# Designing a minibinder against an NlpC/P60 phage cell wall peptidase

Target, an NlpC/P60 phage cell wall peptidase from Sphingomonadales: MRDAIVAEARSWIGTPFHWEASVKGVGCDCKGLVAGVARALGLTEAESVFARATAYHRSIDAAYLRQGLAALFDQAEEARPGDVLLLRVGGKAQHLAILTEPGRMIHTYGKGPKCVVEVPMGAIWCAAIDSSWAWRTHNVD

Starting binder, 78 residues: GINLKELTEEEFEDLLEEVIVREIKRMLPGLTDPDQIEELISWALMDVEYSDPELKTLEDMEDRVDELIDIWVKVASQ

Computed backbone of the complex, before any changes:
Amino acid sequence: MRDAIVAEARSWIGTPFHWEASVKGVGCDCKGLVAGVARALGLTEAESVFARATAYHRSIDAAYLRQGLAALFDQAEEARPGDVLLLRVGGKAQHLAILTEPGRMIHTYGKGPKCVVEVPMGAIWCAAIDSSWAWRTHNVD
Amino acid sequence: GINLKELTEEEFEDLLEEVIVREIKRMLPGLTDPDQIEELISWALMDVEYSDPELKTLEDMEDRVDELIDIWVKVASQ
Repeated sequence: MRDAIVAEARSWIGTPFHWEASVKGVGCDCKGLVAGVARALGLTEAESVFARATAYHRSIDAAYLRQGLAALFDQAEEARPGDVLLLRVGGKAQHLAILTEPGRMIHTYGKGPKCVVEVPMGAIWCAAIDSSWAWRTHNVD
Repeated sequence: GINLKELTEEEFEDLLEEVIVREIKRMLPGLTDPDQIEELISWALMDVEYSDPELKTLEDMEDRVDELIDIWVKVASQ
């Protein structure tokens, strides 16, 4: 399952950034990337929560986002490939990424390249991890 | 000078990226690892918000970027 999550996330690379979107190759935001991976892998429960969350594009309350993750994912003590990372940006736990391999993650944001990219995770991004979240696979079958 | 509050969000973000790249070259002339440079740029870009009321002038932006680079150096050296 973890290899499939990573492979699916990588297939989104280059998808343009668009707030409240989740369409591979056309547009997504960070929540939409997670929802799109869930959809592709038949993880319907995770898709439905992040589909609702894409309606709140401007002000993501850290507690609200963490609540949504806790409802659909299992919090992990250590990040492993495929896990969703909740990252602190500007002092707030308001960004999502998918860990692909040690020291690398996939995410998208509305600055810089403005598309889904896979980037290095050095010490600064590792220190920015608020929490790590493993996919629940019990709903796949 | 430049009044940051008169910029569109896109203009602000383009300027911010230019400032980050310039300050990395000035403050860290020995940093050549492309992965570390990309990490620092992306992290700093995301950390600075268009809506920050303390960012009014180009000097404000430059000071904020310099502080972020110092933080990055401190964390990377642990």

The site includes a hydrophobic patch at target Ile124 and Trp125, the loop before it (Pro120 to Gly122), a loop carrying Tyr109 and Lys111, and the area around Val89, Gly90 and His95. Binder helix 2 makes most of the starting contacts, with helix 1 near target Lys111 and helix 3 against Ile124.

All structures and outcomes here are model predictions, with no lab measurement behind them. Each round mutates the working design, the best binder so far, and is compared with it. Mutations are dropped unless noted as kept.

## Round 1: Glu39 to Asp, Met46 to Phe

Both positions are on binder helix 2. Glu39 hydrogen bonds to the backbone of target Gly122 and lies against Ile124 and Trp125, while Met46 sits among target Val89, His95, Tyr109 and Trp125.

Computed binding drops sharply, and the model cannot place the binder with confidence. Aspartate may be too short, or the rigid ring may fit poorly where flexible methionine did.

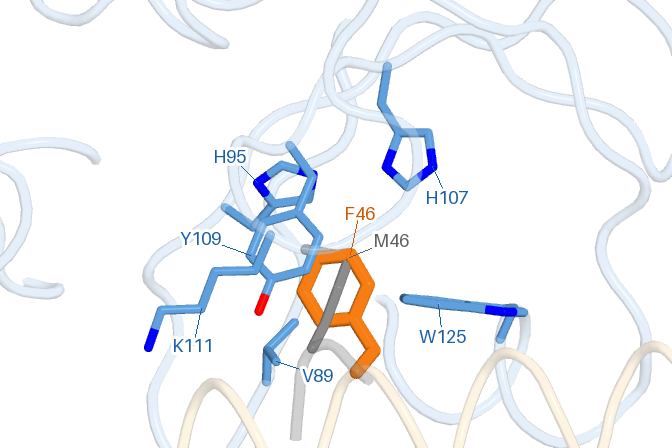
Met46 to Phe near target Val89, His95, Tyr109 and Trp125, with the old side chain gray, the new one orange and target residues blue. These views use one predicted model apiece and draw its polar contacts as dashes; the discussion ignores those that don't recur across predictions.

## Round 2: Ser42 to Lys, Trp72 to Met

Binder Ser42, on helix 2, only grazes target Tyr109 and Trp125. Trp72, on helix 3, rests on target Ile124.

The variant is far less likely to bind, by the model, and has no reliable docked position. A charge beside the target's aromatic rings could be responsible, as could losing tryptophan's broad face.

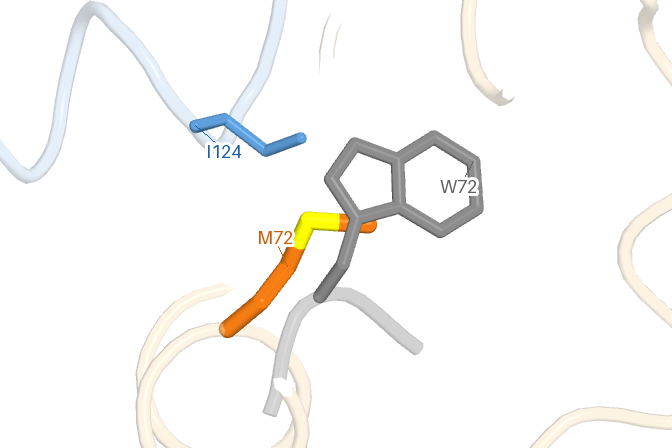
Trp72 to Met beside target Ile124.

## Round 3: Glu39 to Lys, Ala76 to Asn

The first mutation reverses the charge of the binder residue that bonds to target Gly122. Ala76, near the end of helix 3, just brushes target Ala123.

Predicted affinity is much lower, and the binder's placement is uncertain. Lysine cannot accept a backbone hydrogen bond as glutamate can, which is a plausible cause, though asparagine also suits a helix less well than alanine.

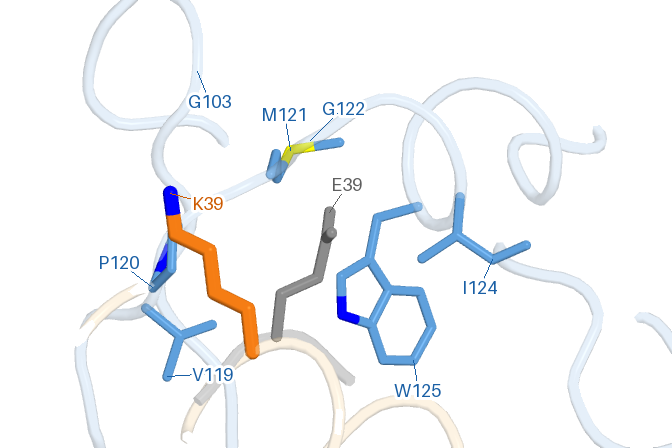
Glu39 to Lys, laid onto the earlier design's pose, near target Gly122, Ile124 and Trp125.

## Round 4: Glu39 to Gln, Ile71 to Ala

Glutamine keeps the length of binder Glu39, which reaches target Gly122, but removes its charge. Ile71, on helix 3, has only a faint contact with target Ile124.

This is expected to be a much weaker binder, again without a dependable pose. The charge may matter, or shrinking Ile71 may loosen the binder's own fold.

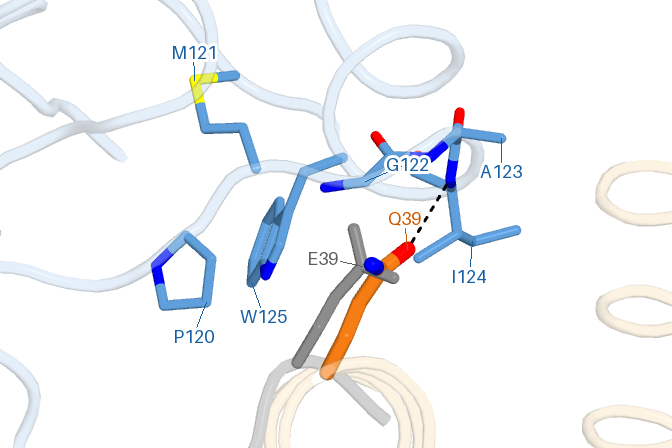
Glu39 to Gln beside target Pro120 through Trp125.

## Round 5: Ser42 to Gln, Asp47 to Glu

On binder helix 2, Ser42 sits at the fringe of target Tyr109 and Trp125, and Asp47 hydrogen bonds to the backbone of target Gly90.

The variant is predicted to bind far more tightly, and both mutations are kept. Glu47 retains the Gly90 bond and adds contact with target Val89, while Gln42 reaches target Pro113. Binder Tyr50 also meets Val89. Target Lys111 trades hydrogen bonds to the binder backbone for a salt bridge with binder Glu13. The longer side chains probably help helix 2 settle, though their shares cannot be separated.

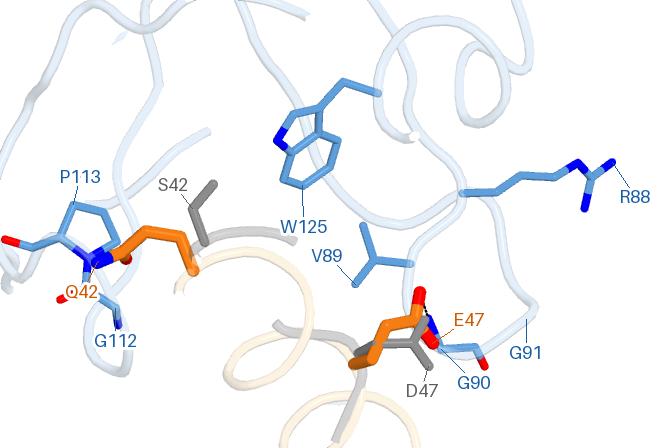
Asp47 to Glu and Ser42 to Gln, with target Val89, Gly90, Pro113 and Trp125.

## Round 6: Leu45 to Tyr, Val75 to Tyr

Binder Leu45, on helix 2, lies against target Lys111. Val75, on helix 3, touches target Ala123 and Ile124.

Computed binding is about the same, so the working design stands. Tyr45 shifts to target Tyr109, and Tyr75 keeps valine's contacts while adding target Ala127. Both rings appear to fit, but the extra surface brings no net gain.

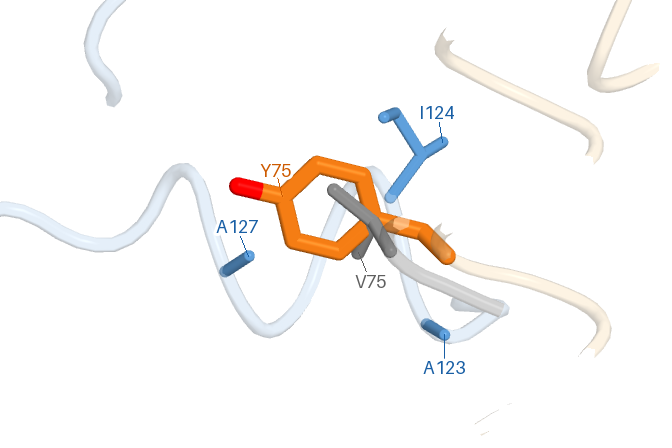
Val75 to Tyr beside target Ala123, Ile124 and Ala127.

## Round 7: Gln42 to Ala, Leu45 to Tyr

These binder residues are one helical turn apart, with Gln42 touching target Pro113 and Leu45 touching Lys111.

Predicted affinity is higher, and both mutations enter the working design. Ala42 contacts target Tyr109, and Tyr45 spans Tyr109 and Lys111. On binder helix 1, Asp14 takes over the Lys111 salt bridge from Glu13, while Glu17 meets Lys111 and bonds to the backbone of target Gly112. Tyr45 brought no gain in round 6, alongside Tyr75, so a small neighbor at 42 may be what lets the ring settle.

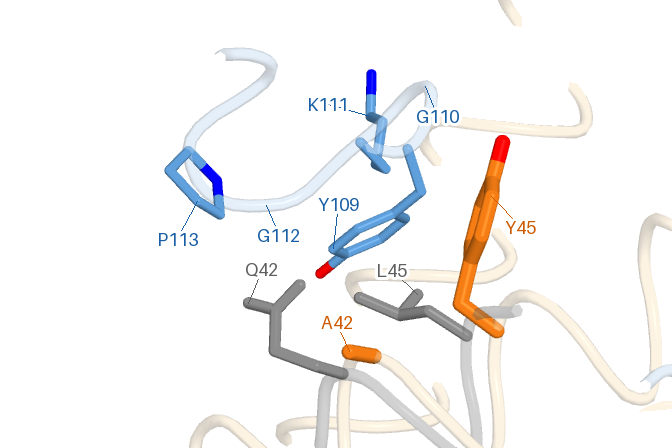
Leu45 to Tyr and Gln42 to Ala along target Tyr109 through Pro113.

## Round 8: Glu13 to Gln, Glu47 to Gln

Two binder acids become amides. Glu13 now only skims target Lys111, whereas Glu47 contacts target Val89 and bonds to the Gly90 backbone.

The variant is predicted to bind more weakly. Both glutamines keep the old contacts, but binder Tyr50 loses its hold on target Trp19, Val89 and Gln94. The lost charge may subtly shift helix 2, although the contacts at the mutated positions do not explain the decline.

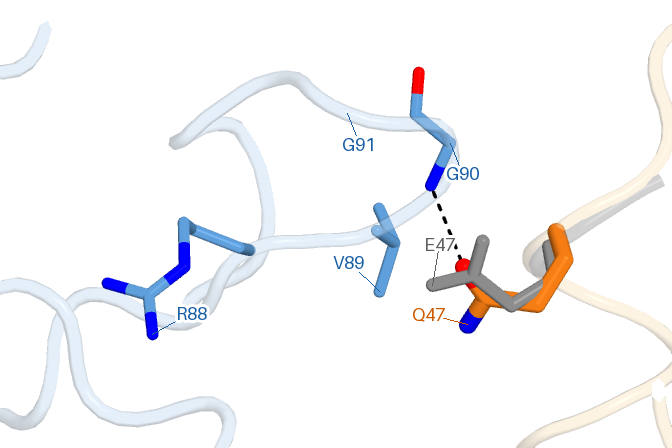
Glu47 to Gln beside target Val89 and Gly90.

## Round 9: Glu39 to Gln, Tyr45 to Phe

Binder Glu39 bonds to target Gly122 and lies on Ile124 and Trp125. Tyr45, against target Tyr109 and Lys111, gives up its hydroxyl.

Computed binding falls a long way. Gln39 stays on the hydrophobic patch but bonds to the backbone of target Pro120 and Met121 instead. Phe45 keeps both partners, while binder Glu17 and Ala42 lose theirs. Together with round 4, this suggests that an amide cannot replace the carboxylate at 39, though the missing hydroxyl may contribute.

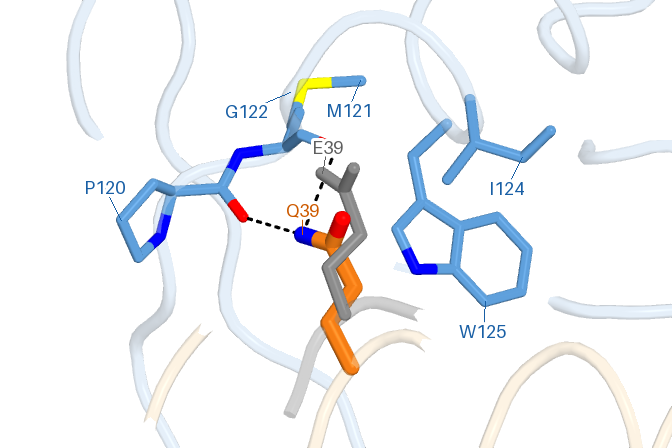
Glu39 to Gln with target Pro120, Met121, Gly122, Ile124 and Trp125.

## Round 10: Glu39 to Ile, Trp72 to Ile

Binder Glu39 and Trp72 both touch target Ile124, and Glu39 also supplies the bond to Gly122.

By the model, binding becomes much less likely, and no trustworthy pose emerges. Isoleucine is hydrophobic like the patch, but it offers neither a hydrogen bond at 39 nor a wide ring at 72. Either loss could matter.

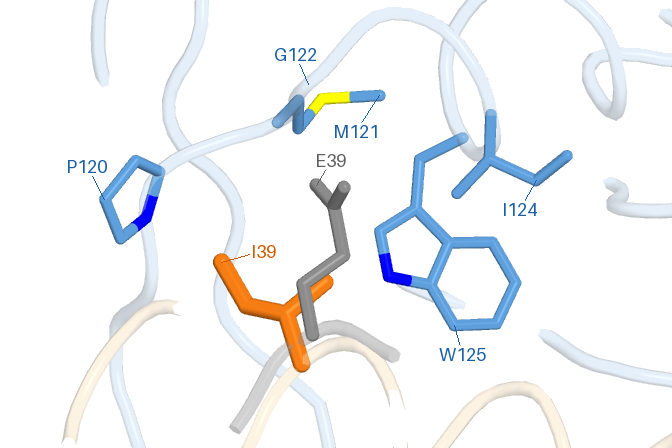
Glu39 to Ile, laid onto the earlier design's pose, near target Gly122, Ile124 and Trp125.

## Round 11: Asp14 to Arg, Met46 to Asp

Binder Asp14 forms a salt bridge with target Lys111. Met46 nestles among target Val89, His95, Tyr109 and Trp125.

A far weaker binder is expected. Arg14 finds no lasting partner, Asp46 only grazes its surroundings, and binder Glu17 and Tyr45 each lose a contact. A positive charge near lysine and a short acid in a largely nonpolar pocket are both likely to be costly.

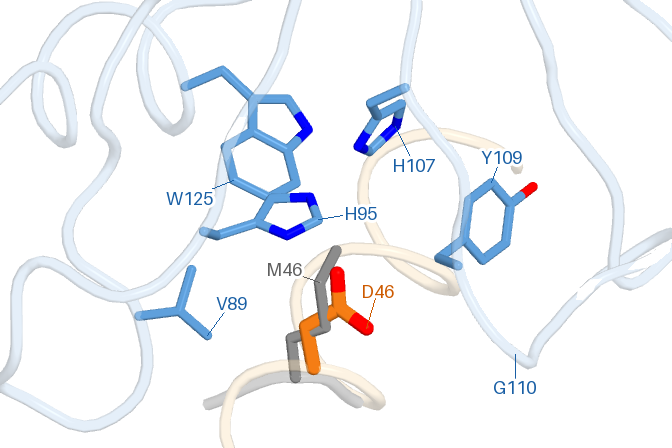
Met46 to Asp among target Val89, His95, Tyr109 and Trp125.

## Round 12: Asp35 to Ser, Glu47 to Ala

Two side chains on binder helix 2 shrink. Asp35 rests on target Pro120, and Glu47 engages target Val89 and Gly90.

Predicted affinity is lower. Both replacements hardly reach their partners, the Gly90 hydrogen bond is gone, and a salt bridge between binder Glu9 and target Arg58 disappears. The smaller residues probably leave the helix less well anchored.

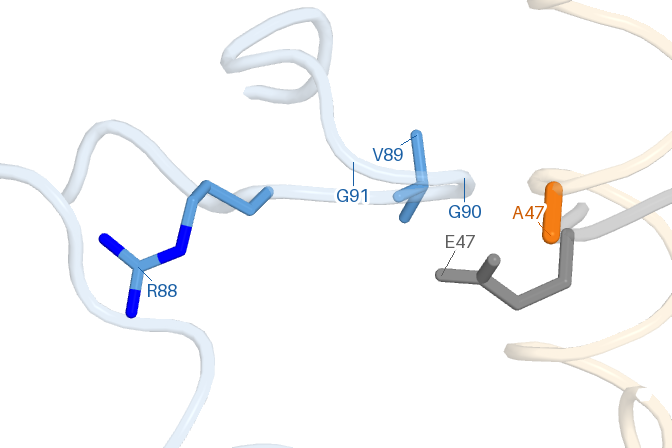
Glu47 to Ala beside target Val89 and Gly90.

## Round 13: Trp72 to Arg, Ala76 to Lys

Two positive charges go onto binder helix 3, where Trp72 covers target Ile124 and Ala76 lightly touches Ala123.

Computed binding goes down. Arg72 still reaches Ile124, but Lys76 makes no stable contact and binder Val75 slips off Ile124. Charged residues seem to cover this nonpolar surface less well.

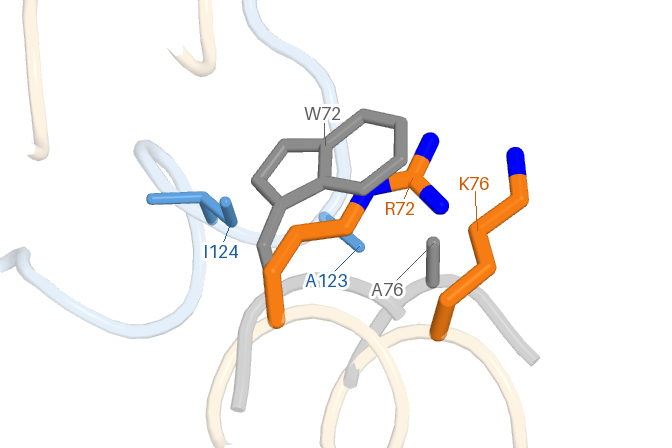
Trp72 to Arg and Ala76 to Lys near target Ala123 and Ile124.

## Round 14: Asp35 to Glu, Glu39 to Asp

The two binder acids swap lengths. Asp35 touches target Pro120, and Glu39 combines its Gly122 bond with packing on Ile124 and Trp125.

The variant is predicted to bind much more weakly. Glu35 stays on Pro120 and Asp39 keeps the hydrogen bond, but the packing at 39 vanishes, and binder Met46 leaves target Val89. Glutamate's extra methylene probably lets one side chain do both jobs, though Glu35 may share the cost.

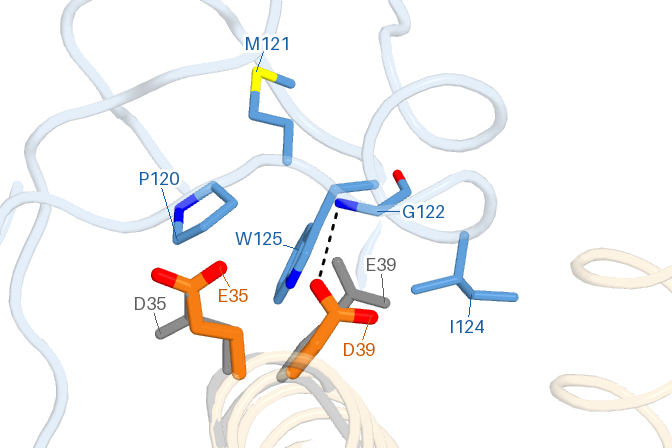
Glu39 to Asp and Asp35 to Glu with target Pro120, Gly122, Ile124 and Trp125.

## Round 15: Glu39 to Phe, Ala42 to Asn

An aromatic ring replaces the binder glutamate that spans target Gly122, Ile124 and Trp125. Ala42 sits against target Tyr109.

Predicted affinity drops steeply. Phe39 lies on Ile124 and Trp125 but cannot bond to Gly122. Asn42 adds a hydrogen bond to Tyr109, while binder Asp35 leaves target Pro120 and Glu17 loses its Gly112 bond. Packing alone appears insufficient at 39, and the larger residue at 42 may also disturb the fit.

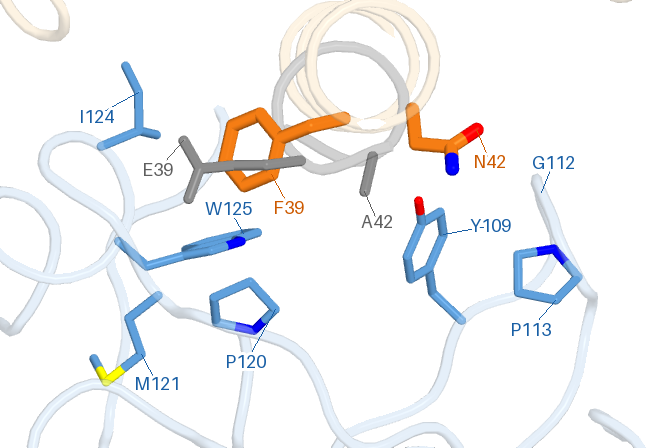
Glu39 to Phe and Ala42 to Asn with target Tyr109, Ile124 and Trp125.

## Round 16: Glu17 to Arg, Asp35 to Glu

Binder Glu17 touches target Lys111 and bonds to the Gly112 backbone. Asp35 lies on target Pro120.

The model makes this variant much less likely to bind. Glu35 keeps its contact, but Arg17 has no persistent partner. Binder Asp14 loses Lys111, and Glu9 switches to it from target Arg58. Repulsion from the lysine may displace helix 1, although Glu35 was also present in the large drop of round 14.

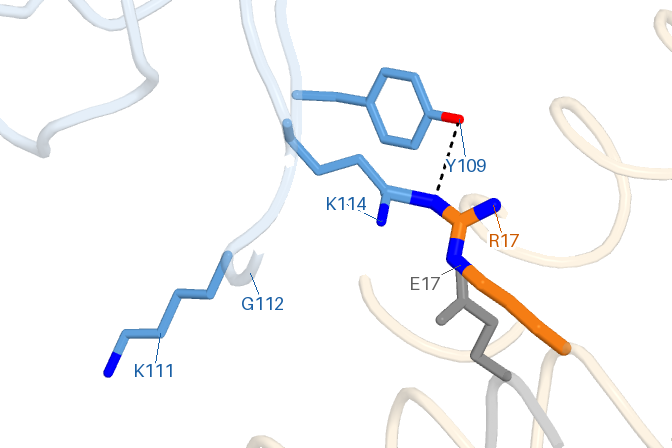
Glu17 to Arg near target Lys111, Gly112 and Lys114.

## Round 17: Glu9 to Arg, Trp43 to Phe

Binder Glu9, on helix 1, pairs with target Arg58. Trp43, on helix 2, covers target Ile124 and Trp125.

Computed binding is far lower. Arg9 sits close to the like-charged Arg58, Phe43 reaches only Ile124, and binder Tyr50 loses target Trp19, Val89 and Gln94. Repulsion and a smaller ring are both credible causes.

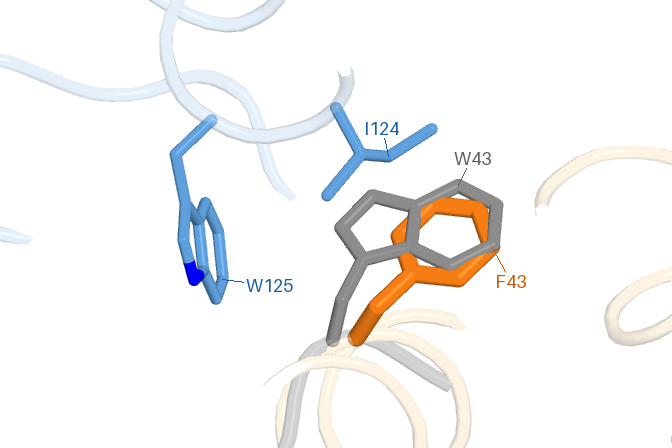
Trp43 to Phe beside target Ile124 and Trp125.

## Round 18: Glu13 to Gln, Asp14 to Leu

Two acids on binder helix 1 become neutral. Glu13 is at the edge of target Lys111, and Asp14 forms the salt bridge with it.

This is expected to be a weaker binder. Gln13 comes against Lys111, but Leu14 scarcely reaches it, and binder Glu17 loses its bond to target Gly112. As in round 11, the lysine seems to prefer an acidic partner.

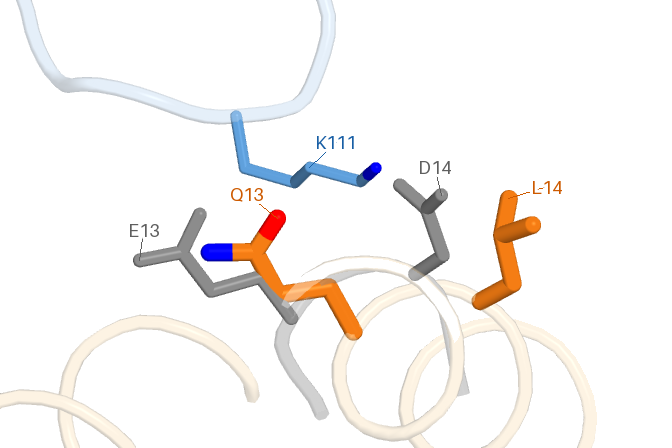
Glu13 to Gln and Asp14 to Leu beside target Lys111.

## Round 19: Glu38 to Asp, Glu49 to Ala

On binder helix 2, Glu38 makes only glancing contact with target Pro113, as does Glu49 with target Arg58.

Predicted affinity is essentially unchanged, and the working design stays. Asp38 has no consistent contact, while the Ala49 backbone hydrogen bonds to Arg58. Neither original side chain seems to contribute much.

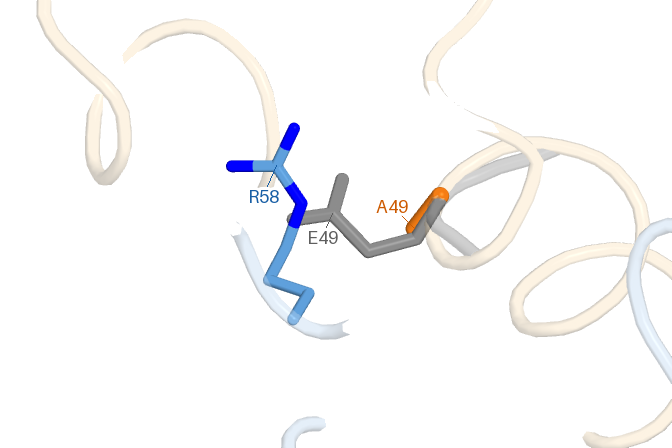
Glu49 to Ala beside target Arg58.

## The final design

The best design overall comes from round 7: GINLKELTEEEFEDLLEEVIVREIKRMLPGLTDPDQIEELIAWAYMEVEYSDPELKTLEDMEDRVDELIDIWVKVASQ

It differs from the start by Ser42 to Ala, Leu45 to Tyr and Asp47 to Glu. It is predicted to bind far more tightly than the starting binder, with a confidently modelled interface.

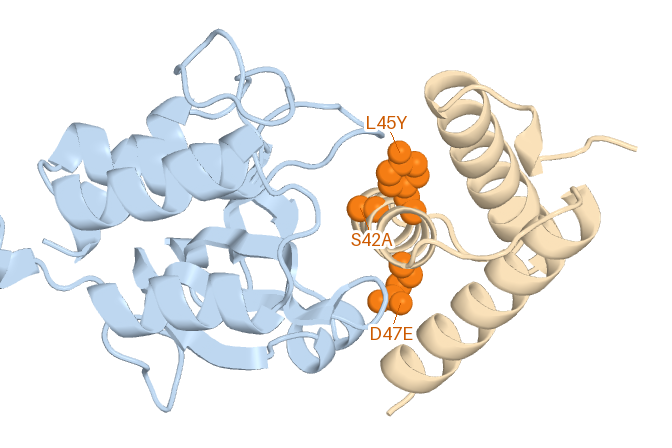
The final complex, with the target pale blue, the binder pale orange and side chains that differ from the start as orange spheres.

## What this target wants from a binder

Every round changed two residues, so these preferences are inferred from pairs. The predictions most consistently favor glutamate at binder position 39, where it both bonds to target Gly122 and lies on Ile124 and Trp125. Every variant with Asp, Gln, Lys, Ile or Phe there has much lower computed binding.

Around that anchor, they favor hydrophobic cover: binder Trp43, Trp72 and Val75 over target Ile124, and flexible Met46 among target Val89, His95, Tyr109 and Trp125. Small Ala42 with aromatic Tyr45 suits target Tyr109 and Lys111. Binder Glu47 and Tyr50 hold the area around target Val89, and short Asp35 rests on target Pro120.

On helix 1, the predictions favor acids: binder Glu9 for target Arg58, and Asp14 and Glu17 for the Lys111 loop. They disfavor positive charges at these positions, charged replacements at 46 or 72, and smaller side chains in place of the two tryptophans. Binder positions 38, 49 and 75 appear the most tolerant of change.